The target is a DUF2695 domain-containing protein from Micrococcaceae, and the sequence used may represent a single domain.

Target sequence: MEEYTVTELEDALKVVKQLLPPRYECLACYLNRMLASRNCNGLKWCTTYRDLRAPRATAMERKFPDLGGYCDCEVLANIFHINDALWSSAEGGSADDAYVPACHKVRLGTIKPCELWLMRSGVQWGGGVFRSATRAS

The site comprises two helical segments and their adjoining loops, where nonpolar side chains lie among charged ones. A 72-residue minibinder meets it with two helices.

Starting binder sequence: NPSEVAKKILEAIKDLIEISEKNLKKLKADPGSSSAEIKRAKRVLKEFKDLFPEYRAQFLLHLKIEAEEKNQ

Computed backbone of the complex, before any changes:
Amino acid sequence: MEEYTVTELEDALKVVKQLLPPRYECLACYLNRMLASRNCNGLKWCTTYRDLRAPRATAMERKFPDLGGYCDCEVLANIFHINDALWSSAEGGSADDAYVPACHKVRLGTIKPCELWLMRSGVQWGGGVFRSATRAS
Amino acid sequence: NPSEVAKKILEAIKDLIEISEKNLKKLKADPGSSSAEIKRAKRVLKEFKDLFPEYRAQFLLHLKIEAEEKNQ
Repeated sequence: MEEYTVTELEDALKVVKQLLPPRYECLACYLNRMLASRNCNGLKWCTTYRDLRAPRATAMERKFPDLGGYCDCEVLANIFHINDALWSSAEGGSADDAYVPACHKVRLGTIKPCELWLMRSGVQWGGGVFRSATRAS
Repeated sequence: NPSEVAKKILEAIKDLIEISEKNLKKLKADPGSSSAEIKRAKRVLKEFKDLFPEYRAQFLLHLKIEAEEKNQ
């Protein structure tokens, strides 16, 4: 009874690829594209990414709340920040707000973002500093 | 539970491989099938098969990490 058309299998492949982080996609790019079409529910997508791509990052659920990330949307908004210089250089895209440059990739085993994102570091007196994570790798 | 998530994903990929293999076999046996349709089915099967060893490795890594934690 499991008769599928080629089109249905192609559609299934698209869903699988959307749900799973491809090799070398960074956490921030993964969150950005997952939250574009799916609900924020705690750290669901952070945890999915960590479990599939960075399994040794076991302190994530402890560290992210300290940085202001209690859920996936807060992680994306408060821990990661758009590196404006690199997003503005993607002029070949449409004027649509949904335009996103391709992930610049990261090594396997990290939850740090690629160059498209700045990451929050230390907090003193009401705010952190956003820095490139790739320089600190 | 990280190993359970990885296991479920691996099982889903395995099921999709089996379904894709059945689809390709049916297309090759049907004289009405176009070569373009067969080529598309081969590509889909290959893409699912390419995912499987990657996610099998992740599942095995989670089992290793869980065993290490139990030895503490």

All structures and binding effects here are computed, not measured. Each variant is made from and compared with the template, the best design up to that point.

## Variant 1: position 40

The edit is R to A at position 40, in binder helix 2. The arginine contacts target V6, hydrogen-bonds to T7 and forms a salt bridge with E10. Predicted binding is essentially unchanged, and the template stays. Alanine only grazes target V6 and E10, so the arginine's polar contacts appear dispensable.

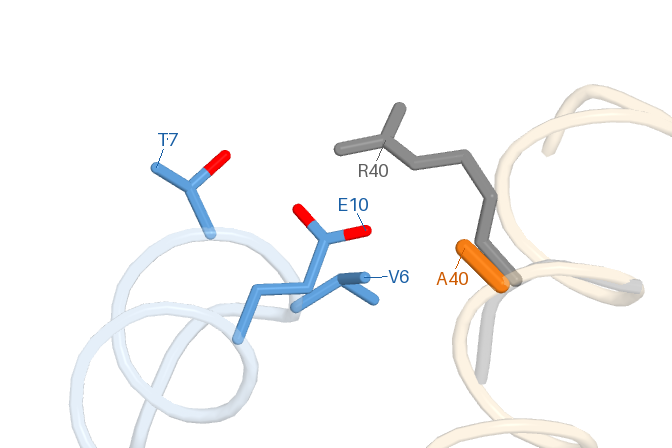
R to A at position 40 near target V6, T7 and E10, with the old side chain gray, the new one orange and target residues blue. These views use one predicted model apiece and draw its polar contacts as dashes; the description keeps to bonds found in a majority of the models.

## Variant 2: position 22

In helix 1, K to W at position 22 replaces a lysine that brushes target E2. The calculation has no clear preference, and the edit is not kept. Tryptophan rests against target M1, but contact with a chain terminus may be worth little.

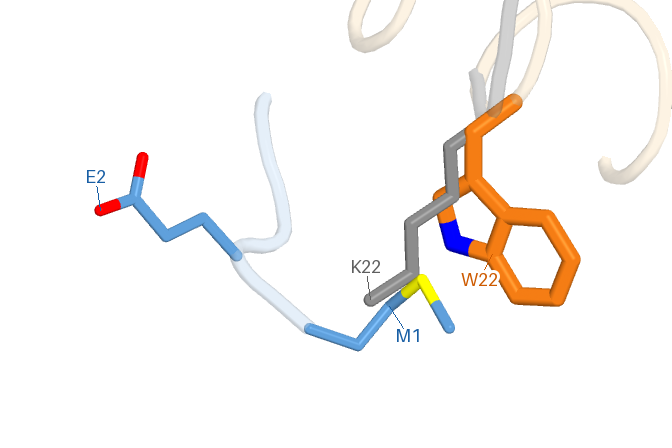
K to W at position 22, with target M1 and E2.

## Variant 3: positions 43 and 51

R to A at position 43 accompanies L to V at position 51. The arginine has no persistent target contact, and the leucine lightly touches target V16. This variant is a poorer predicted binder. Neither new residue engages the target, binder N23 loses its hydrogen bond to the target Y4 backbone, and binder E68 loses its salt bridge with target R56. The binder may shift, though neither edit can be singled out.

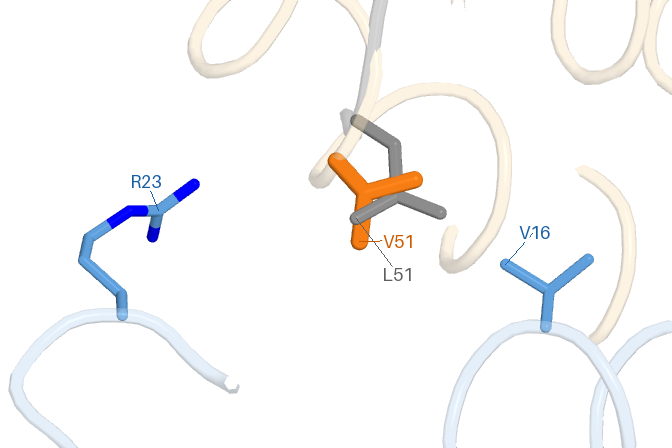
L to V at position 51, with target V16 and R23.

## Variant 4: position 54

E to R at position 54 reverses the charge of a helix 2 residue paired with target R53. Predicted binding is much weaker. The arginine lies against target L20 instead. The binder gains contacts with target V16, but its I9 leaves target L20 and L52. Replacing a salt bridge with a like charge is the probable cause.

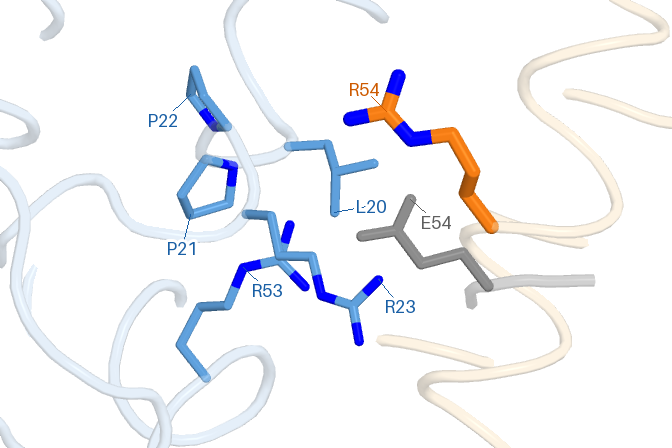
E to R at position 54, with target L20, R23 and R53.

## Variant 5: positions 19 and 20

Helix 1 receives I to F at position 19 and S to F at position 20. The isoleucine sits against target Y4, and the serine just reaches target L9. The calculation strongly disfavors the pair and yields no reliable binding arrangement. Two adjacent rings may be too bulky here, but there are no contacts to confirm this.

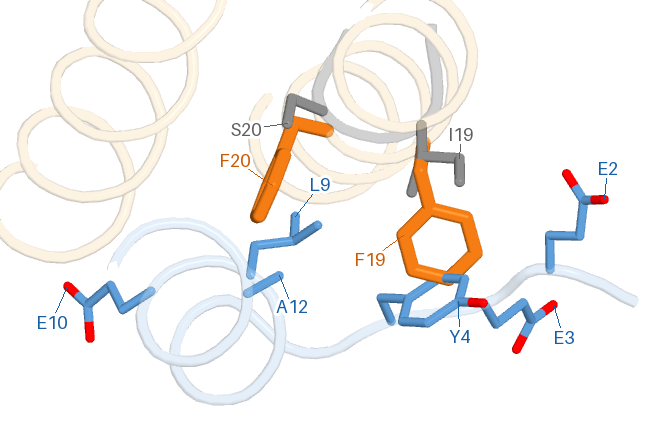
I to F at position 19 and S to F at position 20, superposed on the template pose near target Y4 and L9.

## Variant 6: position 54

The edit E to K at position 54 exchanges the partner of target R53 for lysine. The variant is expected to be a weaker binder. As with arginine, the salt bridge disappears, the new side chain meets target L20, and binder I9 loses its packing. A positive charge seems ill suited to the neighborhood of target R23 and R53.

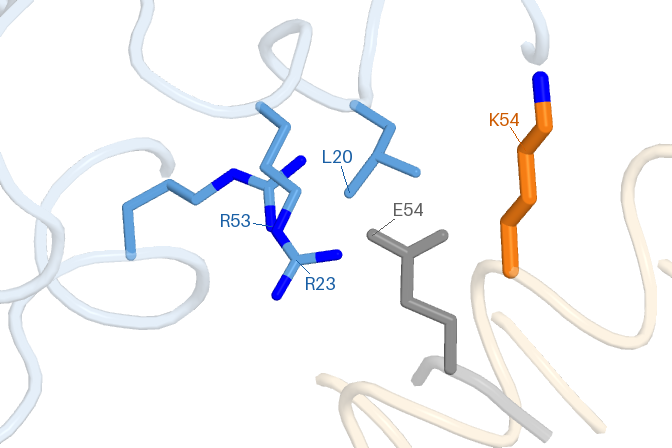
E to K at position 54, with target L20, R23 and R53.

## Variant 7: positions 26 and 54

K to Y at position 26 and E to Q at position 54 replace residues that form salt bridges with target E3 and R53, respectively. The result is a far poorer predicted binder, whose placement on the target is uncertain. Losing two charge pairs is a plausible reason, although their shares cannot be separated.

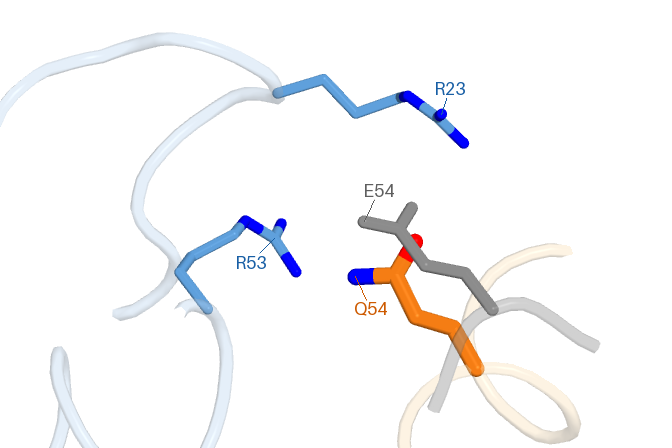
E to Q at position 54, with target R23 and R53.

## Variant 8: positions 54 and 58

This variant combines E to M at position 54 with Q to D at position 58. The glutamate pairs with target R53, and the glutamine lies on target L52. Predicted binding is far weaker. Neither replacement holds a target contact, and binder Y55, L61 and H62 lose packing on target L52, P55 and D51, respectively. Together the edits appear to loosen this stretch of helix 2.

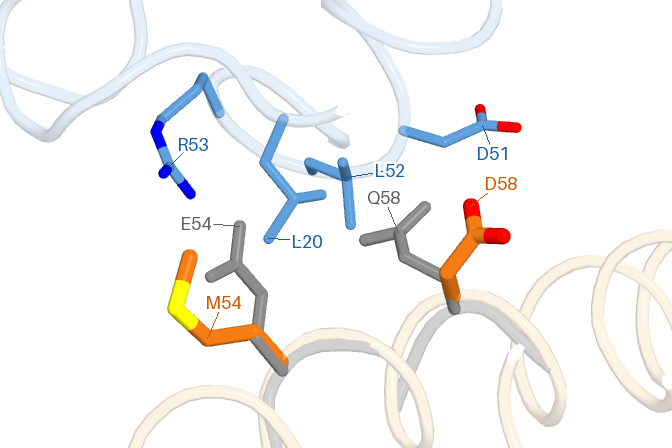
E to M at position 54 and Q to D at position 58 near target L52 and R53, with the old binder superposed on the new pose.

## Variant 9: positions 27 and 61

The edits are L to V at position 27, which skims target V6, and L to E at position 61, which rests on target P55. Predicted binding is about the same, so the template is retained. Valine keeps the light contact, while glutamate stays on target P55 and adds a salt bridge with R56. Any gain may be offset by binder I9 leaving target L20.

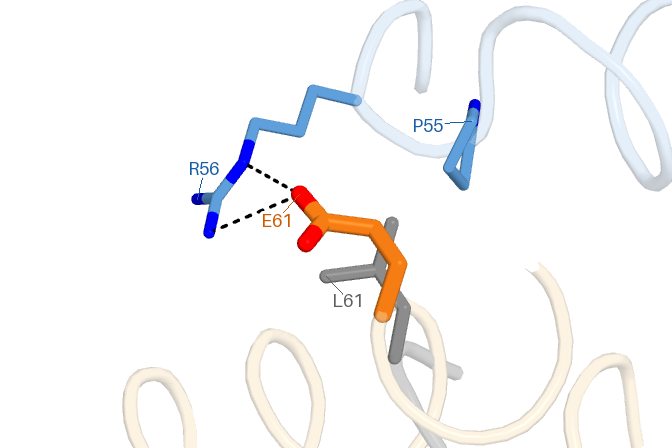
L to E at position 61, with target P55 and R56.

## Variant 10: position 5

V to L at position 5 lengthens a helix 1 side chain that has no stable target contact. The calculation strongly favors this variant, which becomes the template. Leucine packs against target T48, D51 and L52. Binder Q58 gains a hydrogen bond to the target L52 backbone, while binder I9 loses contact with that residue. The extra carbon probably lets leucine bury surface beyond valine's reach, and leucine also generally suits helices better.

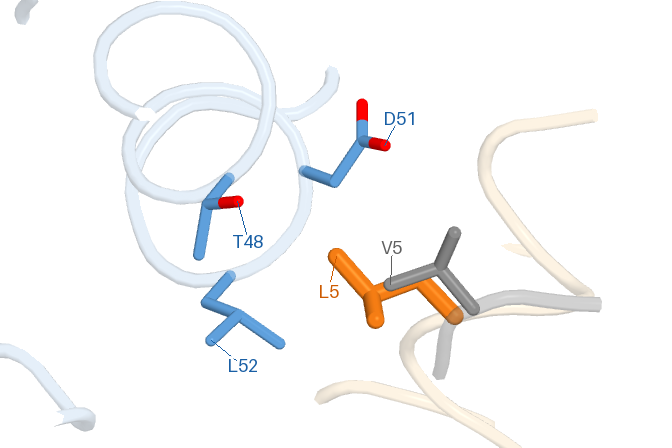
V to L at position 5, with target T48, D51 and L52.

## Variant 11: positions 1 and 69

N to G at position 1 and E to R at position 69 alter residues at opposite ends of the binder, both without lasting target contact. The variant is an equivalent predicted binder and is not adopted. Glycine stays free and arginine only brushes target T58, suggesting that both positions are peripheral.

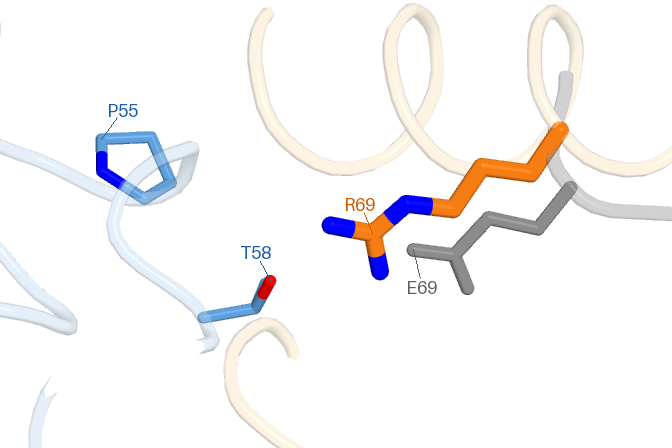
E to R at position 69, with target P55 and T58.

## Variant 12: positions 40 and 48

R to Y at position 40 is paired with F to Y at position 48. The arginine engages target V6, T7 and E10, and the phenylalanine covers target A12 and L13. The variant is expected to be a much weaker binder, and no dependable complex emerges. Since position 40 tolerates alanine, a hydroxyl forced into the nonpolar contact at 48 is a reasonable suspect, but a ring at 40 could also interfere.

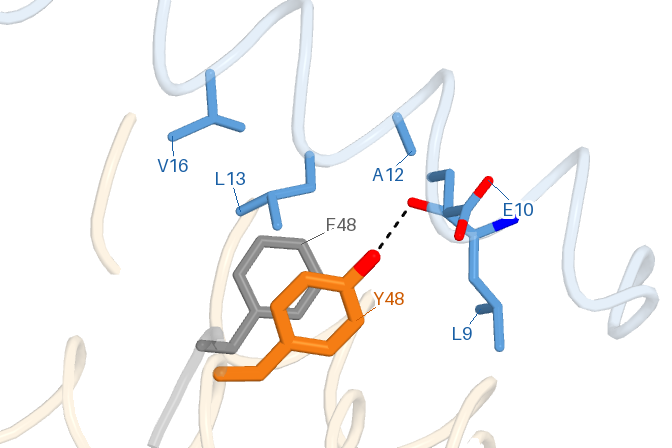
F to Y at position 48, with target A12, L13 and V16.

## Variant 13: positions 54 and 68

Here E to N at position 54 joins E to W at position 68. The first glutamate touches target R23 and pairs with R53, and the second pairs with target R56. The combination is disfavored by the calculation. Asparagine scarcely reaches target R23, and tryptophan finds no steady partner. Either lost salt bridge, or both, could be responsible.

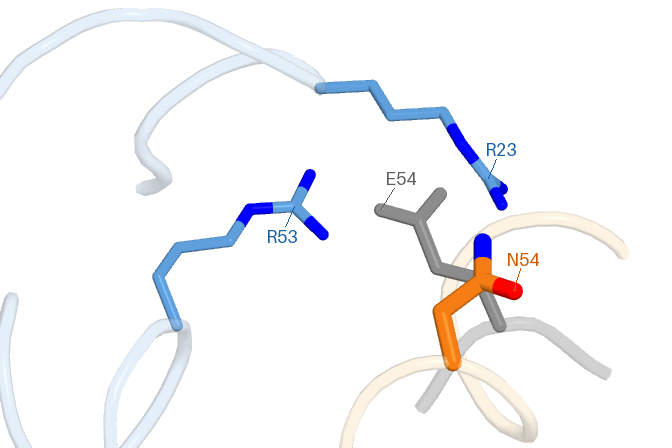
E to N at position 54, with target R23 and R53.

## Variant 14: position 69

E to R at position 69 now appears alone, replacing a glutamate with no consistent target partner. Predicted binding holds level, and the template is unchanged. Arginine again makes only glancing contact with target T58, apparently too little to matter.

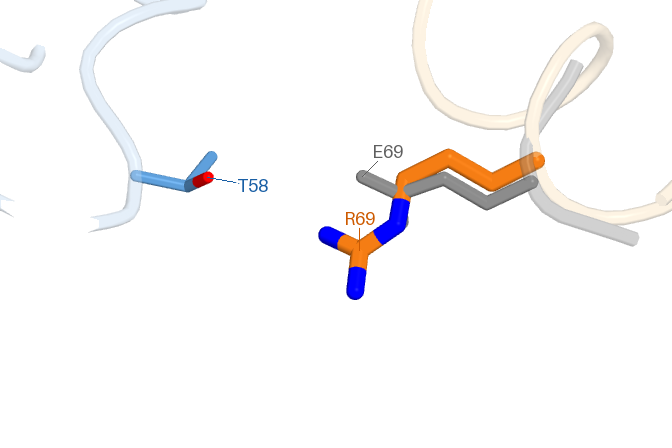
E to R at position 69, with target T58.

## Variant 15: positions 2 and 58

The edits are P to A at position 2 and Q to N at position 58. The proline grazes target D51, while the glutamine contacts target L52 and hydrogen-bonds to its backbone. This is a better predicted binder, and both edits enter the template. Alanine keeps the faint contact. Asparagine stays against target L52 but bonds to the D51 backbone, and binder I9 regains target L52. The shorter amide may allow a closer fit, though neither edit is tested alone.

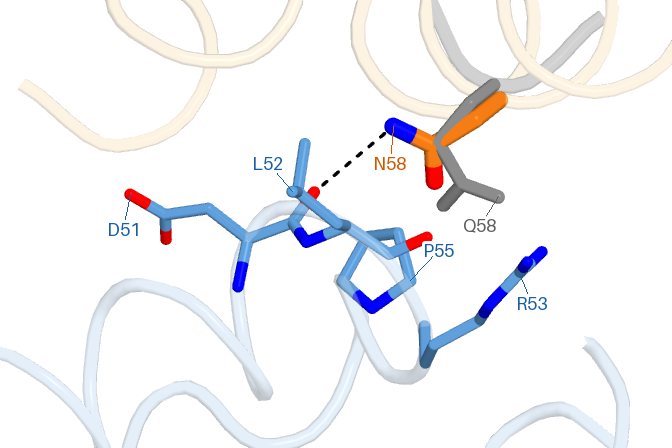
Q to N at position 58, with target D51 and L52.

## Variant 16: position 61

L to W at position 61 enlarges a side chain lying on target P55. The edit is strongly disfavored by the calculation. Tryptophan reaches target R53, P55, L108 and G109, but binder L5 leaves target T48, binder Y55 leaves target L52, and binder N58 loses its hydrogen bond. The large ring seems to win its contacts by displacing more useful ones.

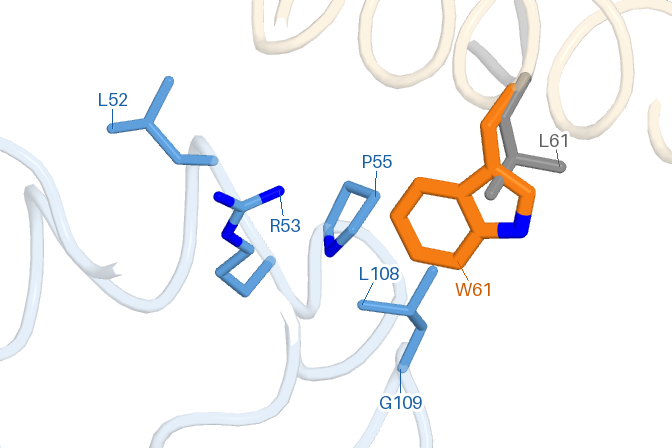
L to W at position 61 near target R53, P55, L108 and G109, with the old binder superposed on the new pose.

## Variant 17: position 9

I to T at position 9 puts a smaller, more polar residue where isoleucine meets target L20 and L52. The calculation rates the two designs alike, and isoleucine stays. Threonine preserves both contacts, perhaps because it shares isoleucine's branched shape.

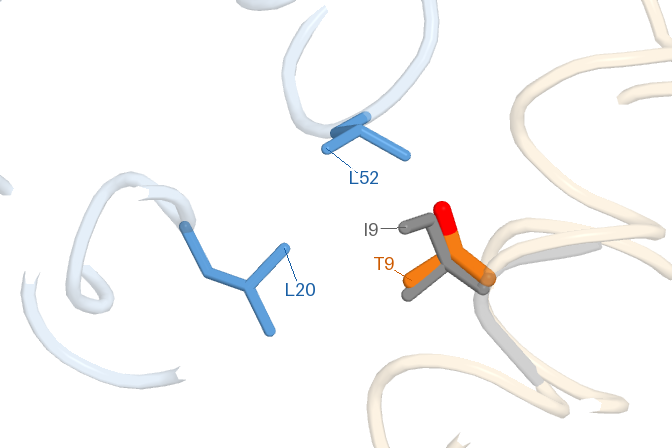
I to T at position 9, with target L20 and L52.

## Variant 18: position 54

E to D at position 54 shortens the acidic partner of target R53. Predicted binding is comparable, and the edit is not carried forward. Aspartate forms salt bridges with both target R23 and R53. Alongside the other substitutions here, this suggests that negative charge matters more than length.

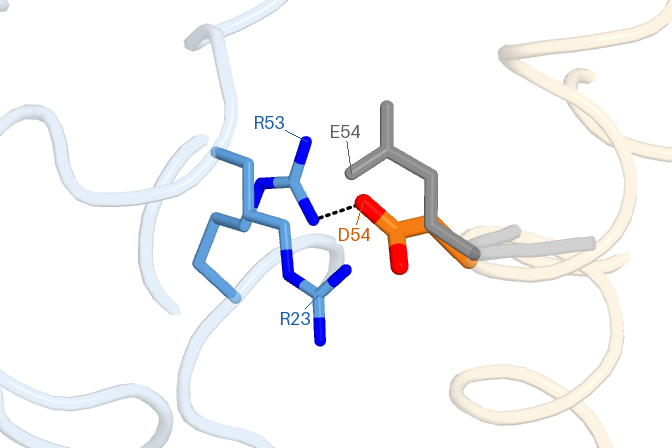
E to D at position 54, with target R23 and R53.

## Final design and target preferences

The best design is variant 15, a far better predicted binder than the start. It carries P to A at position 2, V to L at position 5 and Q to N at position 58.

Final binder sequence: NASELAKKILEAIKDLIEISEKNLKKLKADPGSSSAEIKRAKRVLKEFKDLFPEYRANFLLHLKIEAEEKNQ

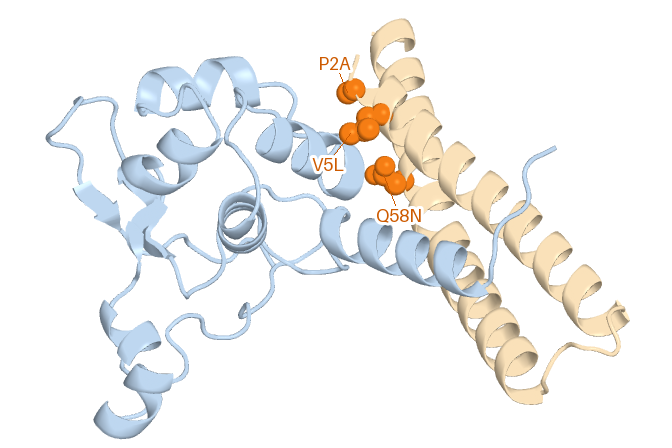
The final complex, with the target pale blue, the binder pale orange and side chains that differ from the start as orange spheres.

The predictions most clearly favor leucine at binder position 5, against target T48, D51 and L52, and glutamate or aspartate at 54, facing target R23 and R53. Asparagine at 58, bonded to the target backbone, is favored in combination with alanine at 2. Binder I19, V44, F48 and Y55 cover the modelled nonpolar surface from target Y4 to L20, while binder K26, E47 and E68 complement target E3, K17 and R56, although none of these is tested individually.

The calculation tolerates threonine at 9, tryptophan at 22, alanine at 40 and arginine at 69. It disfavors positive charge at 54, as well as every combination tried that neutralizes that position. Position 61 appears to need a moderate size, such as leucine or glutamate. The predictions argue against tryptophan there, paired phenylalanines at 19 and 20, and paired tyrosines at 40 and 48.